# Reshaping a nanobody against a putative acyl-CoA thioester hydrolase

The binder covers a patch of beta strands and neighboring loops on a putative acyl-CoA thioester hydrolase from the Terrabacteria group. Valines and a proline give this surface a hydrophobic center, while serines and charged side chains line its rim.

Target sequence: MKETRTVHLVRPGDCNHYGSLFGGTAMAWMDEAAFVAATRHARAKVVTVHADAMDFRHPVPQGSIVELVASVKAVGRSSMRLEVEMWVEPLEREERTLACRAGFVMVAVGADGRPVPNQ

The binder is a 120-residue nanobody with this starting sequence: QVQLQESGGGLVQPGGSLRLSCAASGFKVEDYIMNWVRQAPEKGLEWVSAIISEGSETYYKDSVKGRFTVSRDNAKNTLYLQMNSLKPEDAAQYYCAKYFLFRTQTAKYRGQGTQVTVSS

This is the structural model for those sequences.
Amino acid sequence: MKETRTVHLVRPGDCNHYGSLFGGTAMAWMDEAAFVAATRHARAKVVTVHADAMDFRHPVPQGSIVELVASVKAVGRSSMRLEVEMWVEPLEREERTLACRAGFVMVAVGADGRPVPNQ
Amino acid sequence: QVQLQESGGGLVQPGGSLRLSCAASGFKVEDYIMNWVRQAPEKGLEWVSAIISEGSETYYKDSVKGRFTVSRDNAKNTLYLQMNSLKPEDAAQYYCAKYFLFRTQTAKYRGQGTQVTVSS
Repeated sequence: MKETRTVHLVRPGDCNHYGSLFGGTAMAWMDEAAFVAATRHARAKVVTVHADAMDFRHPVPQGSIVELVASVKAVGRSSMRLEVEMWVEPLEREERTLACRAGFVMVAVGADGRPVPNQ
Repeated sequence: QVQLQESGGGLVQPGGSLRLSCAASGFKVEDYIMNWVRQAPEKGLEWVSAIISEGSETYYKDSVKGRFTVSRDNAKNTLYLQMNSLKPEDAAQYYCAKYFLFRTQTAKYRGQGTQVTVSS
């Protein structure tokens, strides 16, 4: 399966008062990676219809490098199930830890929002 | 004109059941992804369930999976949410929605909602 990777640097504006990445921003980055992977599969407009509960294993500090890894795991007629992993890497060390893994369901849609075949 | 009207809410004891209805006009529910969402007083809008136009694909928030069932009656243009084994944390104003944006946790085109109260 072809993987899609997106990368973010965790900046002050992405963080709460204690210098950790906002959960909402992390979820948005996960959704973005899933969106790109699903778009690349379907070559159509896609929308998110479901995301698993996301359990972040540890706070993600400001200055971390975050890599989202998304891949299509199963396909229906218009739907696609994806898995997205969030990997966190500190600037000062070459080591990565898995902060979150979550499933997403994306659906290919036409311009009017009706589901269409994903291929 | 798109219109949605939710009904079927009420007061139930923990473990009880309710069936919510969402009557739609201005579009066919069978043609779109339809959602149930809810809002408790101290929380933002929360996605609960979705049903895709083919009817064979239904999706649920993890905490309601196995207890709630989304369905639709295309002839009546009506969406349903059967809620079993209700818990205090399920108490909320429930809405059906034609669109739900997961990234922003917002619903476009929803009705007035129907209140579900769970108390012992």

Residues are numbered sequentially along each chain, without an antibody numbering scheme. All structures and binding effects here are computed estimates that only experiments could confirm.

The target's hydrophobic center includes V49, V105, V107 and P115. Around it lie the rest of the V47 to A51 strand, the G76 to S79 segment and the loop carrying G113 and R114. The nanobody meets them with its three binding loops, CDR1 to CDR3, and part of its framework. Each mutant is made from, and compared with, the best design so far, called the template.

1. F102N is predicted to make the binder stick to the target far less tightly. In the template, F102 of CDR3 lies along target T48, V49, H50 and A51, whereas the mutant cannot be placed on the target with confidence. A small, polar amide probably cannot replace the broad face that the ring presents to this strand. The starting design remains the template.

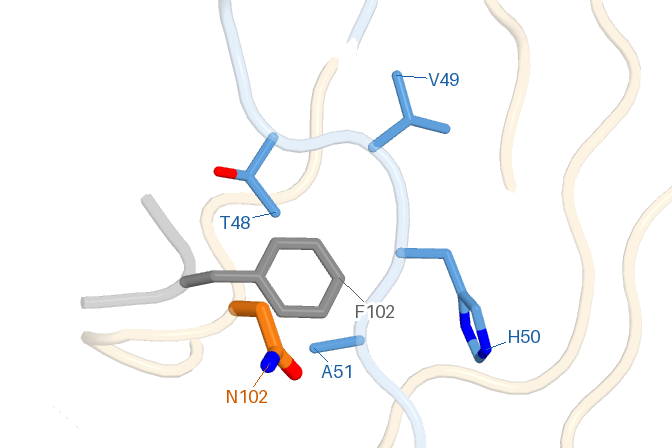
F102N beside target T48, V49, H50 and A51, with the old side chain in gray, the new one in orange and target residues in blue. In every panel, a dashed line is a polar contact in that particular model; a bond that most other predictions lack is treated as absent in the text.

2. With F100R, the binder is expected to bind less tightly. F100 in CDR3 only grazes target T48, yet arginine here leaves no reliable binding arrangement. So little direct contact is at stake that the cause may be indirect: a flexible, charged side chain may support the loop's shape less well than an aromatic ring. The substitution is dropped.

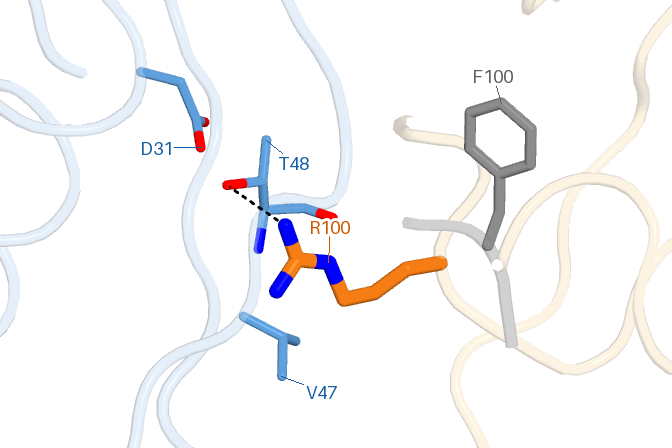
F100R with target D31, V47 and T48.

3. According to the prediction, F102H makes the binder no better or worse at holding the target. Histidine keeps the contacts with target T48 and V49, gives up H50 and A51, and adds a hydrogen bond to the V49 backbone. Given the result with asparagine, a flat ring seems to be what matters, and the new bond may offset the reduced coverage. The template keeps F102.

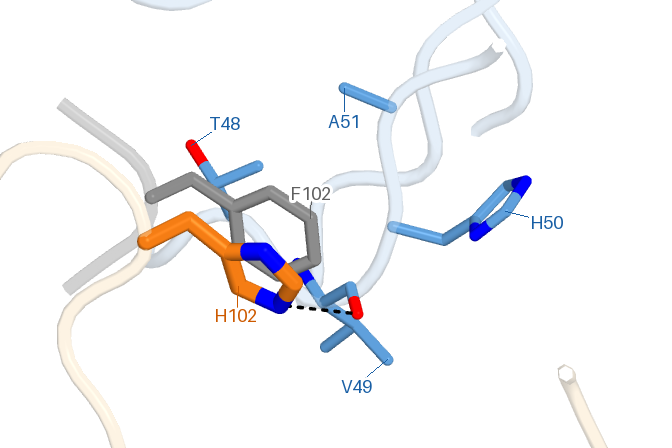
F102H with target T48, V49, H50 and A51.

4. Put simply, F100W makes the modelled binder stick more tightly. The light touch on target T48 disappears, and tryptophan finds no lasting partner on the target, so its own contacts do not explain the gain. Elsewhere, binder F102 reaches target D31, while binder S53 leaves target P115 and binder Y59 leaves target V49 and H50. The larger ring may help organize CDR3. This mutant becomes the template.

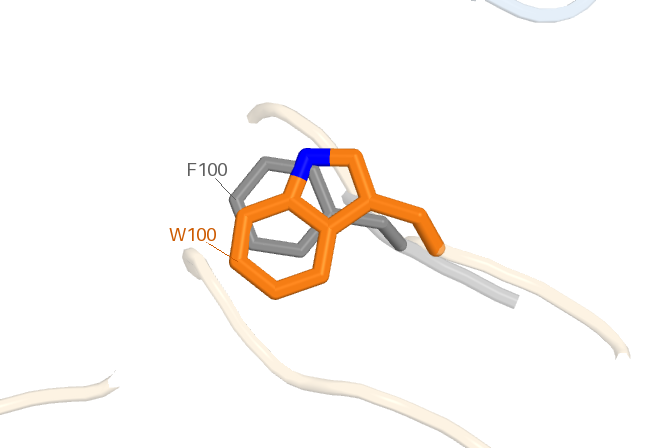
F100W, with no target residue near enough to be drawn.

5. With L101E, the binder is expected to bind about as tightly as before. Neither leucine nor glutamate at this CDR3 position stays in contact with the target, although binder Y59 returns to target V49. Lying outside the interface probably lets the position accept a charge. The template is unchanged.

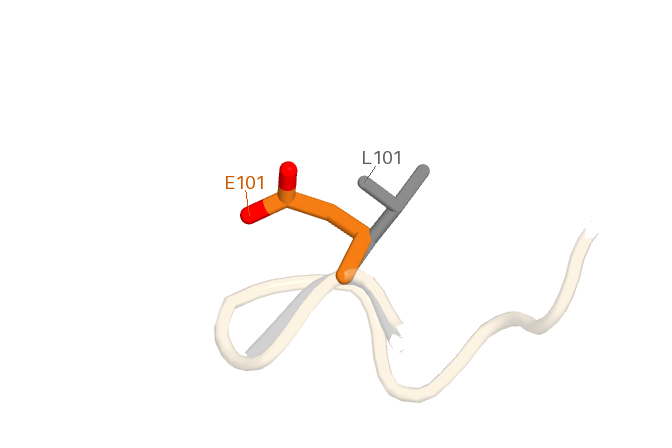
L101E, with no target residue close enough to appear.

6. The prediction is that E57S makes the binder worse at holding the target. E57 in CDR2 forms a hydrogen bond with target S79, whereas serine makes no persistent contact. Binder Y59 and F102 gain contact with target V49, and F102 loses target D31. Serine is probably too short, and too weak a hydrogen-bond acceptor, to replace a carboxylate at this polar rim. E57 stays.

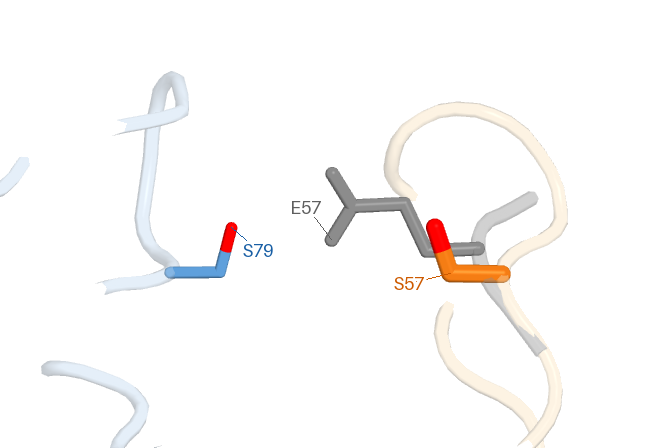
E57S with target S79.

7. In simple terms, I33F is predicted to make the binder stick far less tightly. The template's I33, in CDR1, rests against target V107 and P115, but with phenylalanine no trustworthy complex emerges. Both side chains are hydrophobic, so shape is the likely problem: a rigid ring may not fit a space that suits compact, branched isoleucine. The template retains I33.

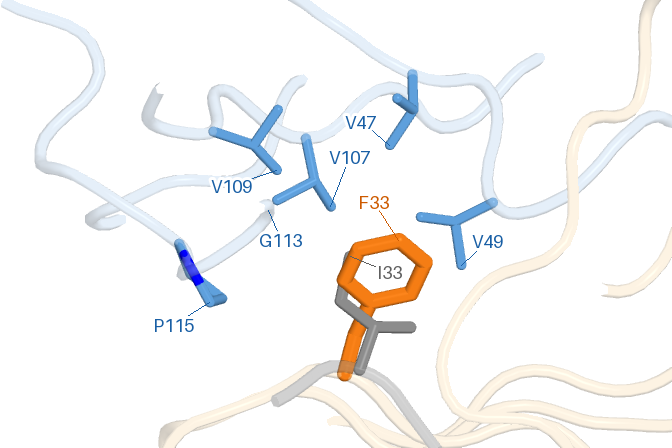
I33F with target V47, V49, V107, V109, G113 and P115.

8. With Y32W, Y99D and L101E together, the binder is expected to bind more tightly. In CDR1, W32 covers target G113 and R114 as tyrosine does, but lacks its hydrogen bond to R114. CDR3 positions 99 and 101 have no stable target contact before or after. Binder W47 gains contact with target V49, binder S53 hydrogen-bonds to target S78, and binder E57 meets target G76. Meanwhile, binder D31 loses its contact and salt bridge with target R114. This mutant alone cannot show which substitution is responsible, and all three enter the template.

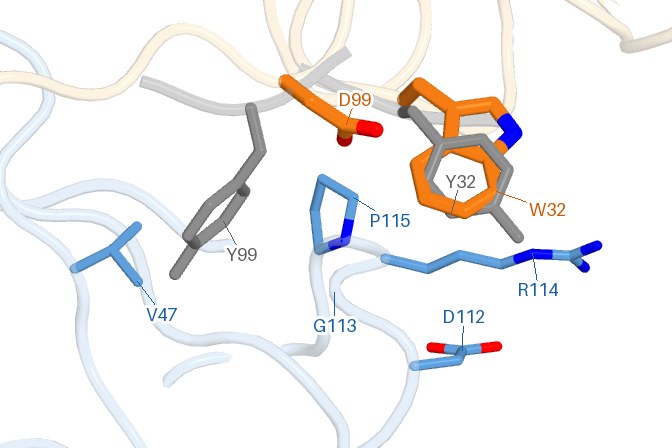
Y32W and Y99D with target V47, D112, G113, R114 and P115.

9. According to the prediction, the reversal W32Y leaves the binder about equally good at holding the target. Either ring covers target G113 and R114. Binder D31 recovers its salt bridge with target R114, while other contacts lapse, including the bond from binder S53 to target S78. Since this reversal and L101E alone both change little, the previous gain may stem from Y99D, possibly together with E101, though D99 has no direct contact to explain it. W32 stays in the template.

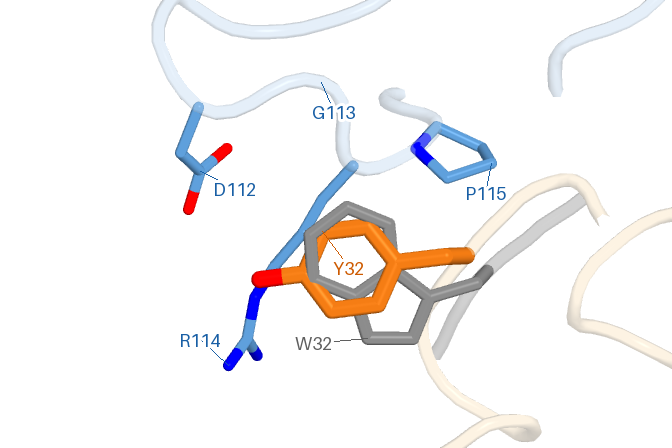
W32Y with target D112, G113, R114 and P115.

10. Put simply, W32T loosens the binder's predicted grip. Threonine gives up the ring's contacts with target G113 and R114 and merely brushes P115. In CDR2, binder S53 and E57 also lose contacts along target G76 to S78. The salt bridge from binder D31 to target R114 returns, but apparently cannot make up for a broad side chain lying against that loop. The substitution is not kept.

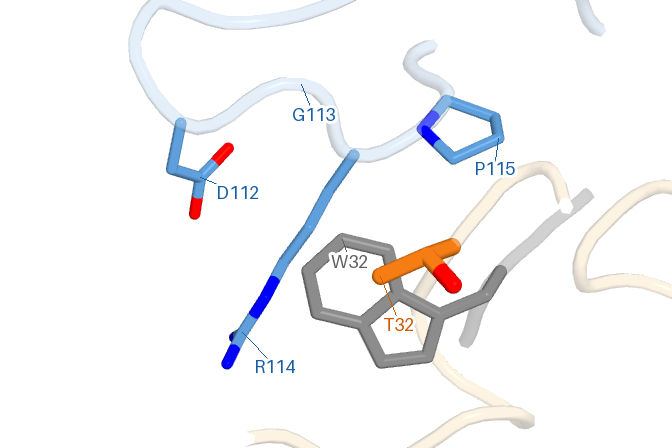
W32T with target D112, G113, R114 and P115.

11. With W32D, the binder is expected to bind less tightly. Aspartate only skims target G113, R114 and P115, and forms no salt bridge with the arginine despite its opposite charge. Binder I52, S53 and E57 lose contacts with target P115, S78 and G76, respectively. Taken together, the variants at position 32 suggest that aromatic surface matters more here than charge. The template again keeps W32.

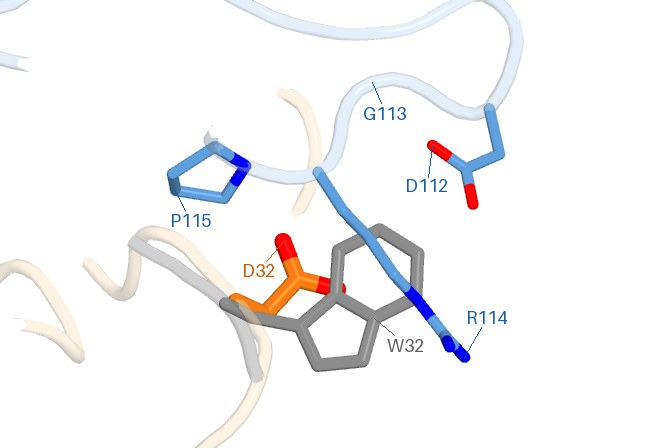
W32D with target D112, G113, R114 and P115.

12. As modelled, S53G makes the binder better at holding the target. Glycine loses the serine's hydrogen bond to target S78 and has no lasting contact of its own. However, binder E57 now lies against target R77 and bonds to the backbone of target S79. Glycine allows backbone angles that other residues disfavor, so it may let CDR2 settle more closely against this rim. G53 joins the template.

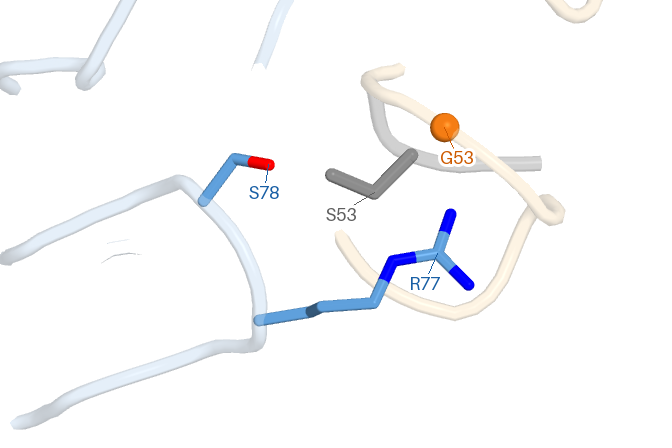
S53G with target R77 and S78.

13. I52M is predicted to make the binder stick far less tightly. Methionine at this CDR2 position touches target V107 and P115 just as isoleucine does, so the losses appear elsewhere. Binder E57 loses target G76 and its bond to the R77 backbone, and binder W47 leaves target V49, although binder Y59 gains that contact. The longer, unbranched side chain may disturb the seating of its neighbors. I52 is retained.

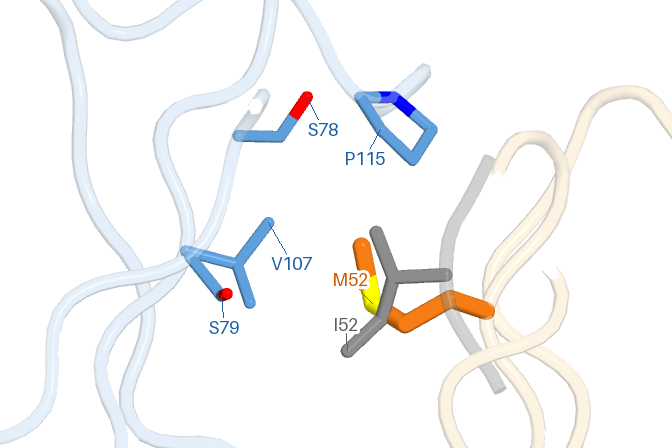
I52M with target S78, S79, V107 and P115.

14. With A50L, the binder is expected to bind less tightly. A50 in CDR2 hardly reaches target V49, and leucine makes full contact with it. At the same time, binder I33 and W47 both lose that valine. The added bulk seems to displace side chains that already serve this part of the surface well. The template keeps alanine.

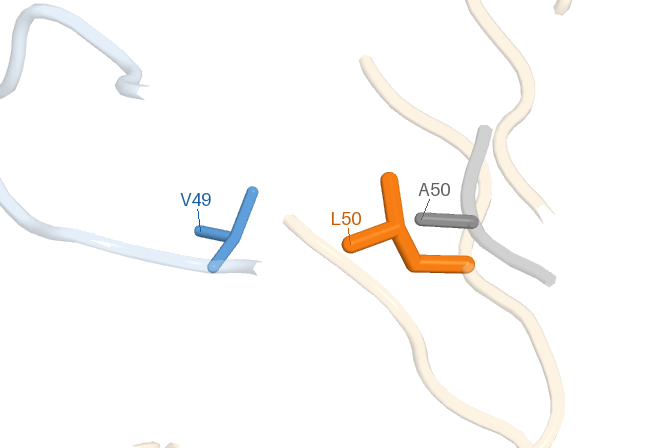
A50L with target V49.

15. According to the prediction, Y59L makes the binder neither better nor worse at holding the target. Leucine preserves this CDR2 position's packing against target S79 and V105 but cannot hydrogen-bond to S79. Binder I33 also loses target V49. These losses may be balanced by new contacts, including binder K61 against target H50 and a salt bridge from binder D62 to target R81. Y59 stays.

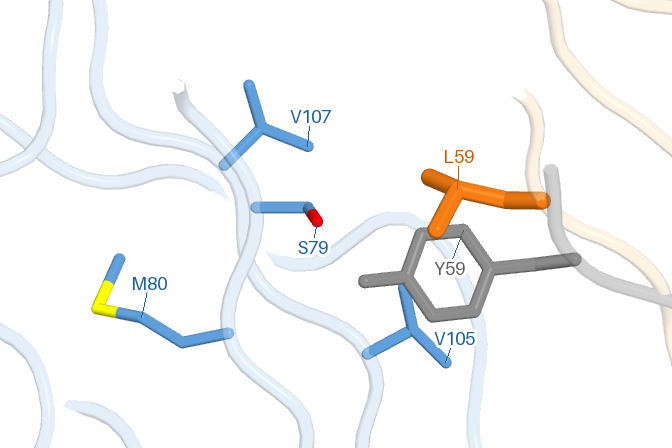
Y59L with target S79, M80, V105 and V107.

16. Put simply, E57D leaves the modelled binder sticking much as before. The template's glutamate bonds to the backbone of target R77, S78 and S79 and to the S79 side chain. The shorter aspartate keeps the bonds to the R77 backbone and the S79 side chain, and rests against target G76 and S79. Set beside E57S, this suggests that the carboxylate matters more than its exact reach. The template keeps E57.

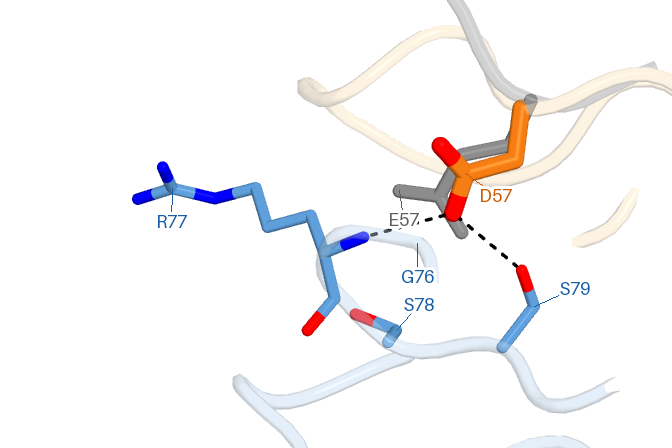
E57D with target G76, R77, S78 and S79.

The best design overall is mutant 12, which carries Y32W, S53G, Y99D, F100W and L101E. It is predicted to bind far better than the starting nanobody, with moderate confidence in the modelled interface.

Final sequence: QVQLQESGGGLVQPGGSLRLSCAASGFKVEDWIMNWVRQAPEKGLEWVSAIIGEGSETYYKDSVKGRFTVSRDNAKNTLYLQMNSLKPEDAAQYYCAKDWEFRTQTAKYRGQGTQVTVSS

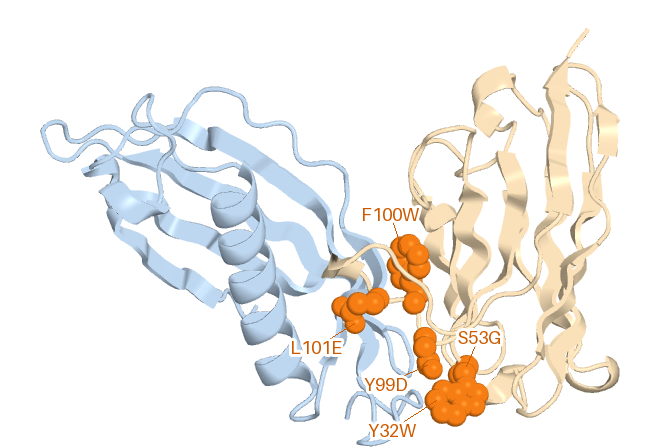
The final complex, with the target in pale blue, the binder in pale orange and the side chains that differ from the start as orange spheres.

At the center of this target, the predictions favor compact hydrophobic side chains. Binder I33 and I52 cover target V107 and P115, while I33 and framework W47 share target V49 beside a small residue at binder position 50. Longer or bulkier replacements at positions 33, 50 and 52 are best avoided, even when they are hydrophobic.

Around that center, the predictions favor flat rings: tryptophan or tyrosine at binder position 32 against target G113 and R114, and phenylalanine or histidine at binder position 102 along the strand containing target V49. The small polar replacements tried at both sites fare poorly. The target's G76 to S79 segment is best met by an acidic residue at binder position 57, supported by glycine at 53, while position 59 accepts tyrosine or leucine. Binder R103 forms a salt bridge with target D31, though no mutant tests its importance.

Away from direct contact, the predictions favor tryptophan and disfavor arginine at binder position 100, and they are compatible with acidic residues at 99 and 101. Like G53, these positions may act by shaping the loops that carry the interface.